# Shaping a helical minibinder against sulfiredoxin

The target is a sulfiredoxin from Panarthropoda, a member of the enzyme family that repairs overoxidized peroxiredoxins.

Target sequence, possibly a single domain of the protein: MLKTSRLIYLSRRMTSIHAGNITEVHEMPFSEIIRPFKPELDEKKVKSLMKTLSDPETADQVPPIDVLWITGREGGNYYYSFGGCHRYTAHQRLKSEFVKVKLVKSTVQDLRCYLGSSTPDLK

Starting binder, 87 residues: QSEALLEEIAEDIVERLLVFAQIDLGKAKKEFPDLSKEEKKEIEEELLKMAIEDLIKDAREHGISEKQIKEMVKKLVKRFKKYLKKQ

Predicted complex (target, then binder):
């Protein structure tokens, strides 16, 4: 199918939108992360990740957890996690105070992809 | 274990890039509310292409085998197309 000038513009715009979702690795308080869904866990994976995280020689090999950073309509900050349930659970059991995250600047509309009609009014 | 870590990294990459593609599609629909059916299909195809390219790059940076990368791409494509049918 031939691309029109409008589709070429849209394609370039999509590249810009996609790049804007990628952000730097940060450390944040574990307690600030909201996980609305019940995890499905493989206990062997959780225990293996706990060992990796506990050893300073290997801890950096565990990738940061993806966190949607959402600014509410009155400027509040909210941090939602949907992926990485084994890493999240490993940190939870280790009682980590801070965790490595990759913050993805997002909106309440983006959050609706996960929560649908259950999306709360984030202030 | 090394195997458990690589499996977690692989799933993380697929899940993350699926999320990004879904969010980007939502943003595109909001920014361009008057898209034709053909334009919507072209955007969906472009977003999937971008996600696959990023998946391959990220997976290679983590040392994931080419065999496993092919399986990751299949999962990403299948899951994104399932999401599109629900739209």
């Amino acid at each position: 199918m031939l691309k029109t000038s409008r589709l070429i513009y849209l394609s370039r715009r999509m590249t810009s939108i996609h790049a804007g979702n990628i952000t730097e690795v940060h450390e944040m308080p574990f307690s600030e992360i909201i996980r609305p869904f019940k995890p499905e866990l493989d206990e062997k994976k959780v225990k293996s990740l706990m060992k990796t995280l506990s050893d300073p020689e290997t801890a950096d090999q565990v990738p940061p957890i993806d966190v949607l950073w959402i600014t509410g309509r009155e400027g509040g900050n909210y941090y939602y996690s949907f992926g990485g349930c084994h890493r999240y659970t490993a940190h939870q059991r280790l009682k980590s105070e801070f965790v490595k995250v990759k913050l993805v600047k997002s909106t309440v509309q983006d959050l609706r992809c996960y929560l649908g009609s259950s999306t709360p009014d984030l202030k | 274990q090394s195997e458990a870590l690589l499996e977690e990294i692989a799933e993380d990459i697929v899940e993350r890039l699926l999320v990004f593609a879904q969010i980007d599609l939502g943003k595109a629909k909001k920014e361009f509310p008057d898209l034709s059916k053909e334009e919507k299909k072209e955007i969906e195809e472009e977003l999937l292409k971008m996600a696959i390219e990023d998946l391959i790059k990220d997976a290679r940076e983590h040392g994931i085998s080419e065999k496993q990368i092919k399986e990751m791409v299949k999962k990403l494509v299948k899951r994104f197309k399932k999401y599109l049918k629900k739209q």

The site is an extended surface. The binder's first helix runs from the target's K45, L49 and R87, past P63 and D66, to I17, D110 and Y114. Its second helix and the preceding loop meet the target's N-terminal region, including R6.

All structures and binding outcomes here come from computational prediction, not from measurement. Each candidate carries several binder mutations and is compared with the reference, the best design so far.

## The first helix and its flanks

The first candidate, Q22Y with E39D, leaves predicted binding about the same. Binder Q22 only grazes target C113, and tyrosine finds no steady partner. The shorter D39 gives up the salt bridge from E39 to target R6. The binder shifts, gaining a contact with target K45 while losing others, and the starting design remains the reference.

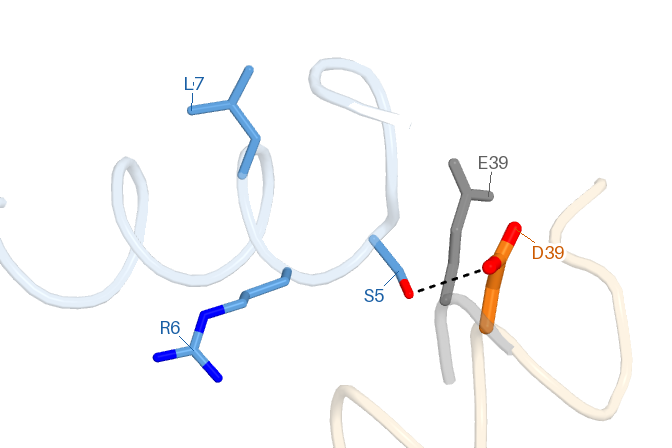
E39D near target S5, R6 and L7, with the old side chain gray, the new one orange and the target's residues blue. Here and below, any dashes link polar atoms that lie close in one sampled model; only those that persist from model to model count as bonds in the text.

D12N, E15R and E42K together are predicted to weaken binding. The candidate has no reliable placement, so only the old contacts offer clues. Binder D12 pairs with target R87, E15 lies near target G83 and G84, and E42 rests against target M1. All three mutations remove negative charge, which may suit the surroundings of R87 poorly.

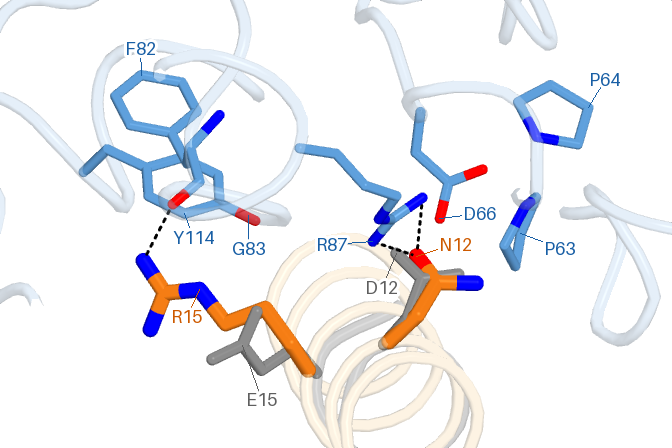
D12N and E15R, with target D66, G83 and R87.

With F32W and D34W, computed binding goes down. In the binder's loop, F32 lies against target Y9 and D34 forms a salt bridge with target R6. Tryptophan cannot replace that charge, and two bulky rings may be hard to fit, though the new pose is too uncertain to show this.

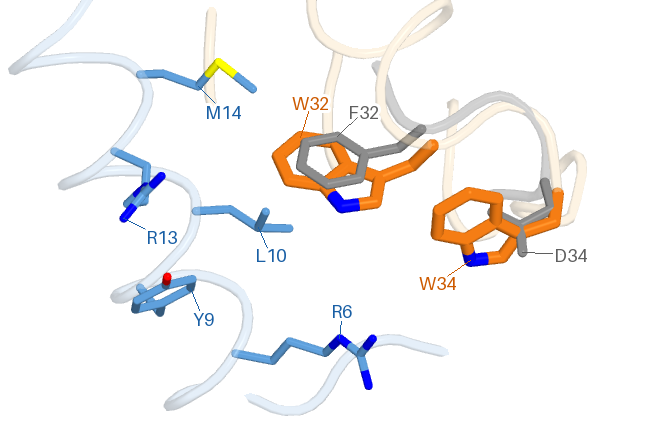
F32W and D34W beside target R6, Y9 and L10.

Predicted affinity falls for E7W with A28Y. Binder E7 loses the charge that pairs with target K45, while A28, which has no steady partner, becomes much larger. Either could explain the failure to settle into a dependable pose.

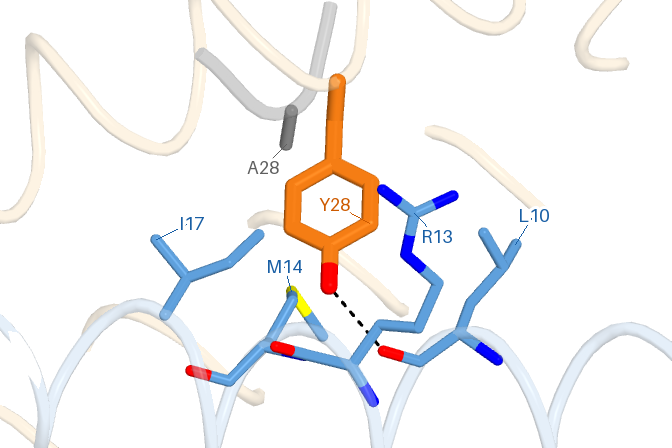
A28Y near target L10, R13 and M14.

The candidate carrying E8D, D12A and E31A is predicted to bind more weakly, and its position is uncertain. In the reference, binder E8 and D12 both pair with target R87, while E31 has no regular contact. Shortening one acid and removing the other may leave that arginine poorly served.

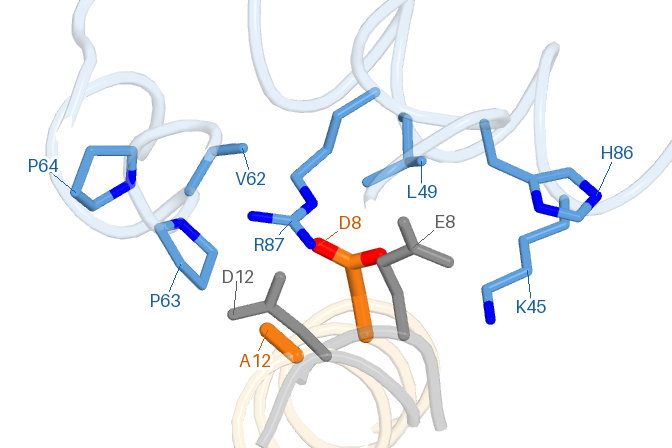
E8D and D12A, with target L49, H86 and R87.

L5S with V19I lowers computed binding. Binder L5 sits against target Q61 and V62, and V19 against target Y114. Serine offers little nonpolar surface, and isoleucine adds bulk to an existing contact, but no clear pose emerges to separate these effects.

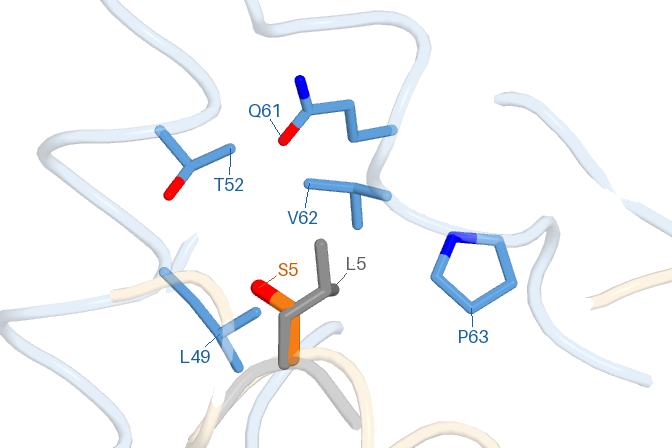
L5S beside target Q61, V62 and P63.

For R16F with E38Y, predicted affinity drops. Phenylalanine cannot keep the salt bridge between binder R16 and target D66, whereas binder E38 only brushes target M1. The lost charge pair is a plausible cause, although the candidate's placement is unresolved.

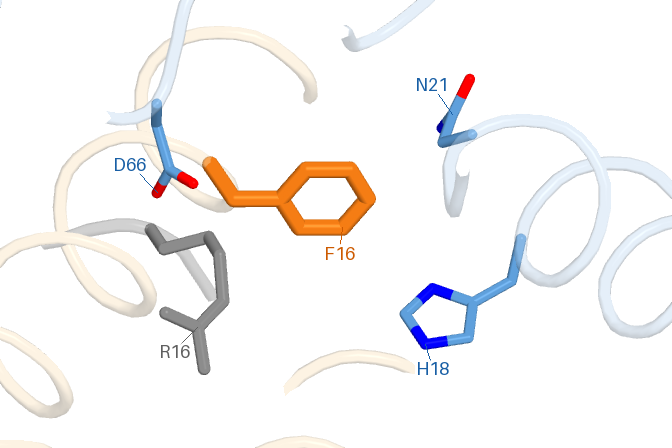
R16F laid onto the reference pose, with target H18, N21 and D66.

E8K and E46Q are predicted to weaken binding, leaving no trustworthy pose. Binder E46 has no steady partner, but E8 touches target L49 and pairs with R87. Lysine there would turn attraction into repulsion, making it the likelier culprit.

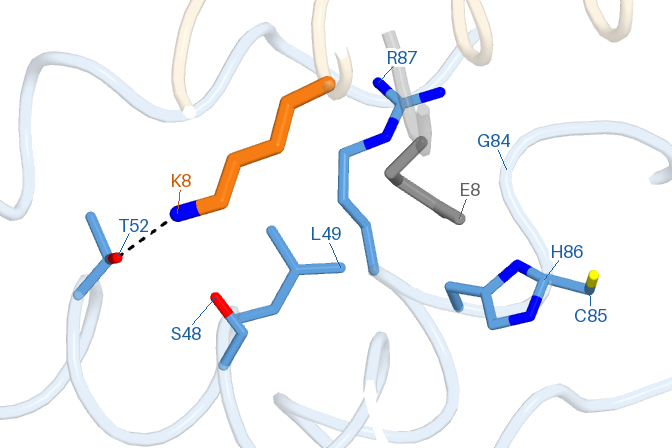
E8K near target L49, H86 and R87.

## The target's C-terminal helix and the wider interface

K30R with Y83W is predicted to strengthen binding. Binder K30 and Y83 make only glancing contact with the target. Now R30 lies along target Q109 and forms a salt bridge with D110, while binder K27 loses its own bridge to that acid. In the binder's third helix, W83 rests on target C113 and hydrogen-bonds to its backbone, as an indole NH can. Either mutation may contribute, and both enter the new reference.

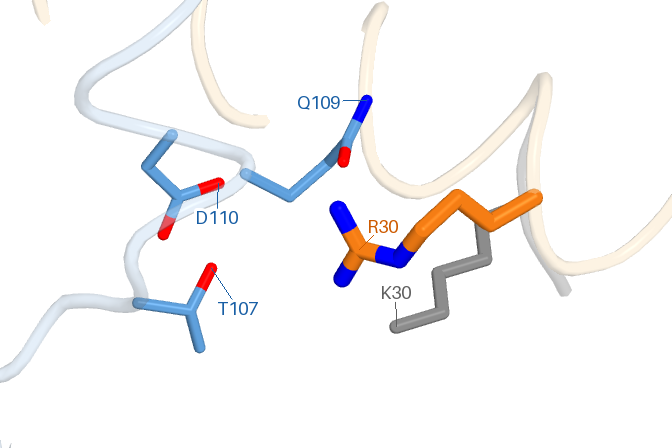
K30R with target T107, Q109 and D110.

Computed binding goes down with L5S, A21T and M50L. Serine loses the binder leucine's snug contact with target Q61 and V62. Binder position 21 has no steady partner before or after, and L50 merely skims target S11. This second setback involving L5S suggests that position 5 needs nonpolar bulk, though the mutation is never tested alone.

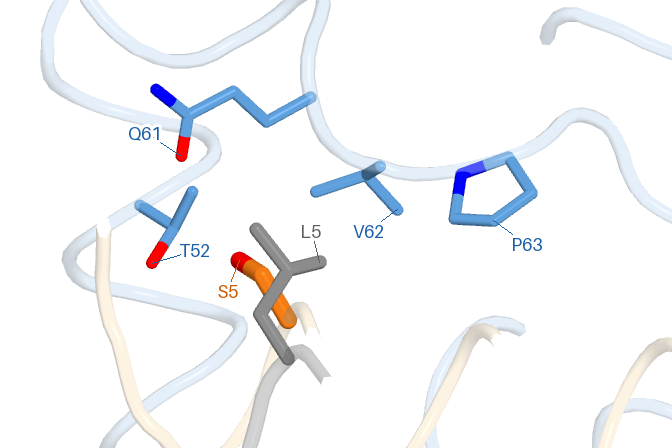
L5S among target T52, Q61, V62 and P63.

A28D with E31A makes predicted affinity fall sharply, and the binder cannot be placed with confidence. In this reference, binder A28 lightly touches target L10, and E31 hydrogen-bonds to target Y9. Alanine cannot make that bond, and aspartate brings a charge close to a leucine, which may add to the cost.

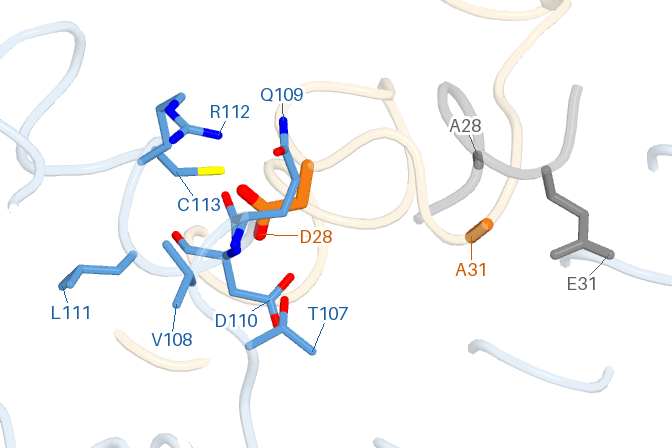
E31A and A28D laid onto the reference pose, with target Q109, D110 and C113.

## The glycine loop and the region around I17

The combination of E15Y and D54F is predicted to bind more weakly. Binder E15 hydrogen-bonds to the backbone of target G84; tyrosine touches target D66, F82 and G83 but lacks that bond. In the second helix, F54 likewise loses the hydrogen bond from D54 to target H18. The added aromatic surface apparently does not repay the lost polar contacts.

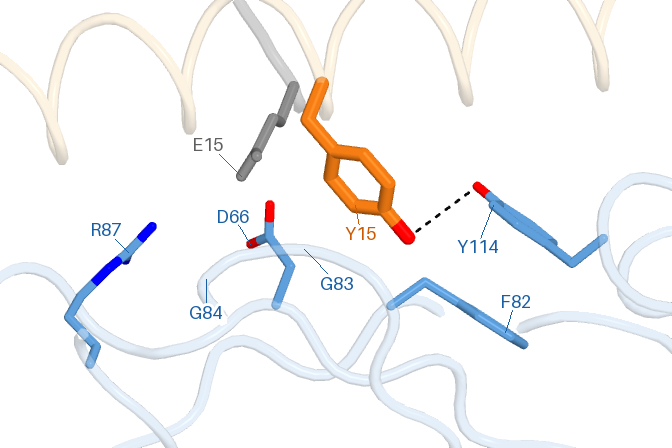
E15Y with target D66, F82, G83 and G84.

E8D with F20Y leaves computed binding essentially unchanged. Binder D8 keeps the salt bridge to target R87 and adds hydrogen bonding to H86. Binder Y20 retains the phenylalanine's contacts with target I17, H18 and V104, and its hydroxyl reaches D66. The pose shifts, however, and binder D12 loses close contact with target P63 and R87, perhaps offsetting the gains. Neither mutation is kept, but a shorter acid at position 8 appears tolerable.

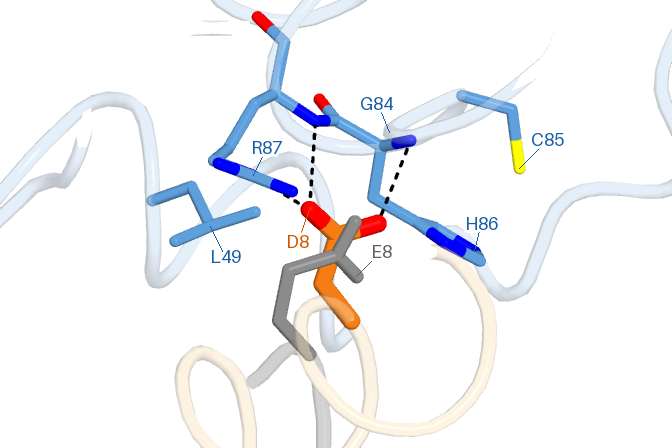
E8D beside target L49, G84, H86 and R87.

Predicted affinity rises with Q22M and D24H. Binder M22 trades the glutamine's hydrogen bond to target Y114 for a contact with C113, a reasonable partner for a flexible nonpolar chain. Binder H24 still touches target M14 and adds a hydrogen bond to the backbone of T15. As the pose adjusts, binder E15 takes up hydrogen bonding to target Y114. The credit cannot be divided, and this candidate becomes the reference.

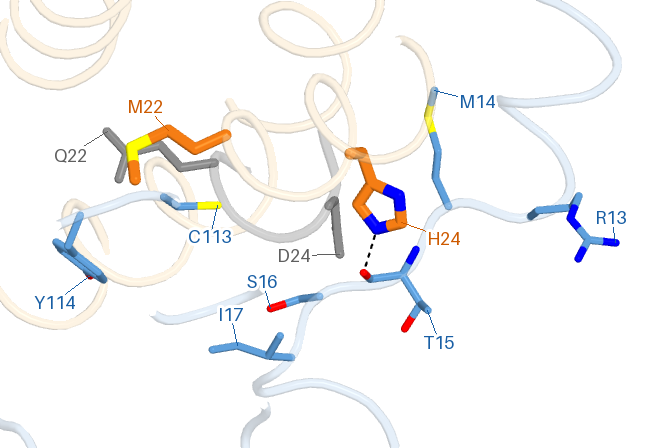
D24H and Q22M, with target M14, T15, C113 and Y114.

D12G, E15M and K27R together lower predicted affinity. Glycine gives up the salt bridge from binder D12 to target R87, but also removes an acid close to target D66. Binder M15 touches target G83 and loses the hydrogen bond to Y114. Binder R27 pairs with target D110, where lysine had no steady contact. That gain seems insufficient in a shifted pose that also breaks the bridge from binder E39 to target R6.

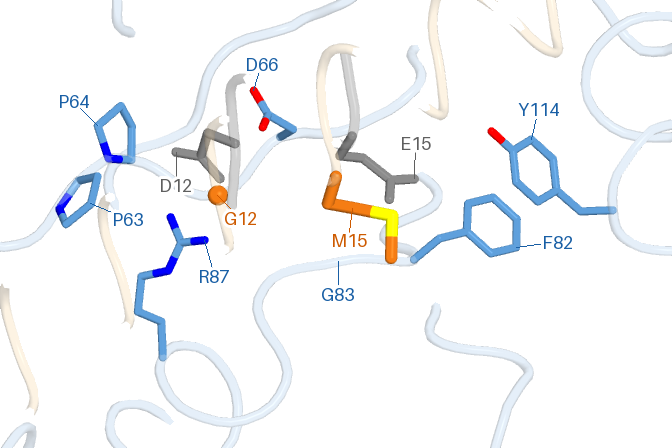
D12G and E15M near target D66, G83, R87 and Y114.

With D12G, H24D and K27R, computed binding goes up. Binder G12 again scarcely reaches the target. The restored binder D24 hydrogen-bonds to target S16 and the backbone of I17, replacing the histidine's bond to T15. Binder R27 lies against target I17, bonds to the backbone of T15 and S16, and pairs with D110; its broad guanidinium group suits such shared contacts. The pose shifts, bringing binder R16 and V19 against target F82 and returning E15 to the G84 backbone.

All three mutations pass into the reference. Since the previous candidate also carries D12G and K27R, the difference lies in keeping E15, restoring D24, or both. An acid at position 12 is evidently dispensable in this setting.

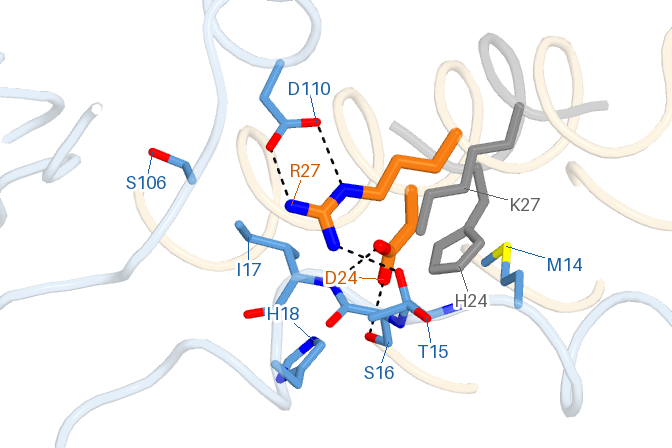
H24D and K27R with target T15, S16, I17 and D110.

F20I, M22W and I23K are predicted to weaken binding greatly, and no credible pose remains. In the reference, binder F20 nestles among target I17, H18, F82 and V104, M22 meets Y114, and I23 touches I17, L68 and D110. Removing a ring, enlarging a neighbor and introducing a charge probably disrupt this largely nonpolar center.

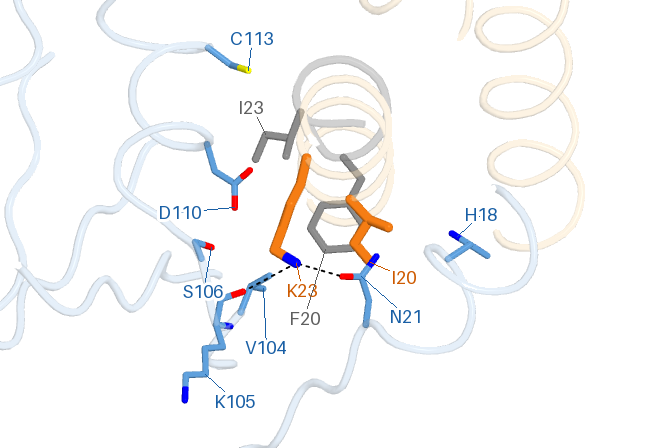
I23K and F20I, with target H18, V104 and D110.

Computed binding drops steeply for E8R, R27E and E42Q, with the binder's placement again in doubt. The charge reversals would set binder R8 against target R87 and binder E27 against target D110, and E27 could not donate the arginine's backbone hydrogen bonds. These seem likelier causes than the milder change at binder E42, which touches target L7.

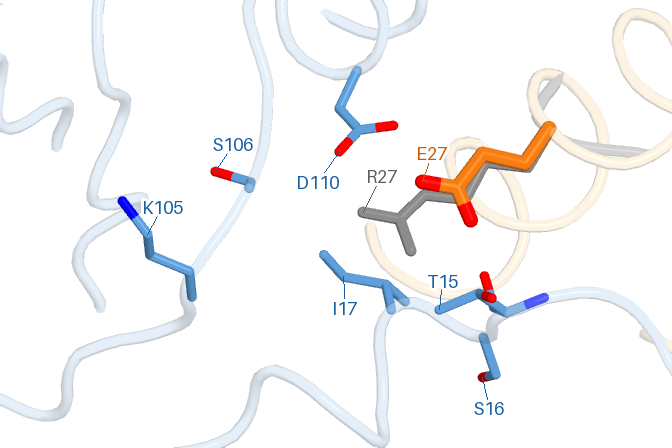
R27E laid onto the reference pose, with target T15, S16, I17 and D110.

## The assembled interface

The best design is the candidate made with D12G, H24D and K27R. It differs from the start by D12G, Q22M, K27R, K30R and Y83W, has a confidently modelled interface, and is predicted to bind far more tightly.

Its sequence: QSEALLEEIAEGIVERLLVFAMIDLGRAKREFPDLSKEEKKEIEEELLKMAIEDLIKDAREHGISEKQIKEMVKKLVKRFKKWLKKQ

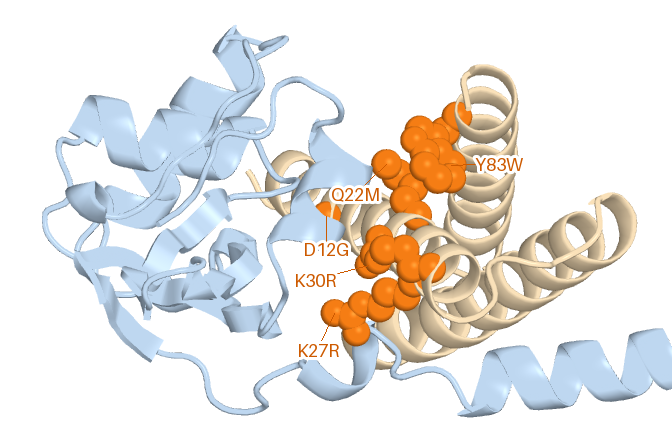
The whole final complex, with the target pale blue, the binder pale orange and side chains that differ from the start shown as orange spheres.

## What the target asks of a binder

The predictions favor a long first helix with a nonpolar center. Binder V19, F20, M22 and I23 cover target I17, L68, F82, V104 and Y114, with phenylalanine or possibly tyrosine at position 20. Near the helix's start, L5 and I9 supply nonpolar bulk against target V62 and P63.

Around that center, the favored charges complement the target: acids at binder positions 7, 8 and 39 face K45, R87 and R6, and arginines at 27 and 30 face D110. Binder E15 and D24 offer hydrogen-bond acceptors to the target backbone at G84 and I17. Position 12 can be as small as glycine. Tryptophan at 83 arrives with a predicted gain, but has no steady target contact in the final model.

Because mutations come in groups, the warnings are inferences too. The predictions discourage reversing the charge at 8 or 27, putting serine at 5, replacing the glutamate at 15, placing a large or charged residue at 28, and disturbing the nonpolar center. Added aromatic bulk is a poor bet wherever it displaces a salt bridge.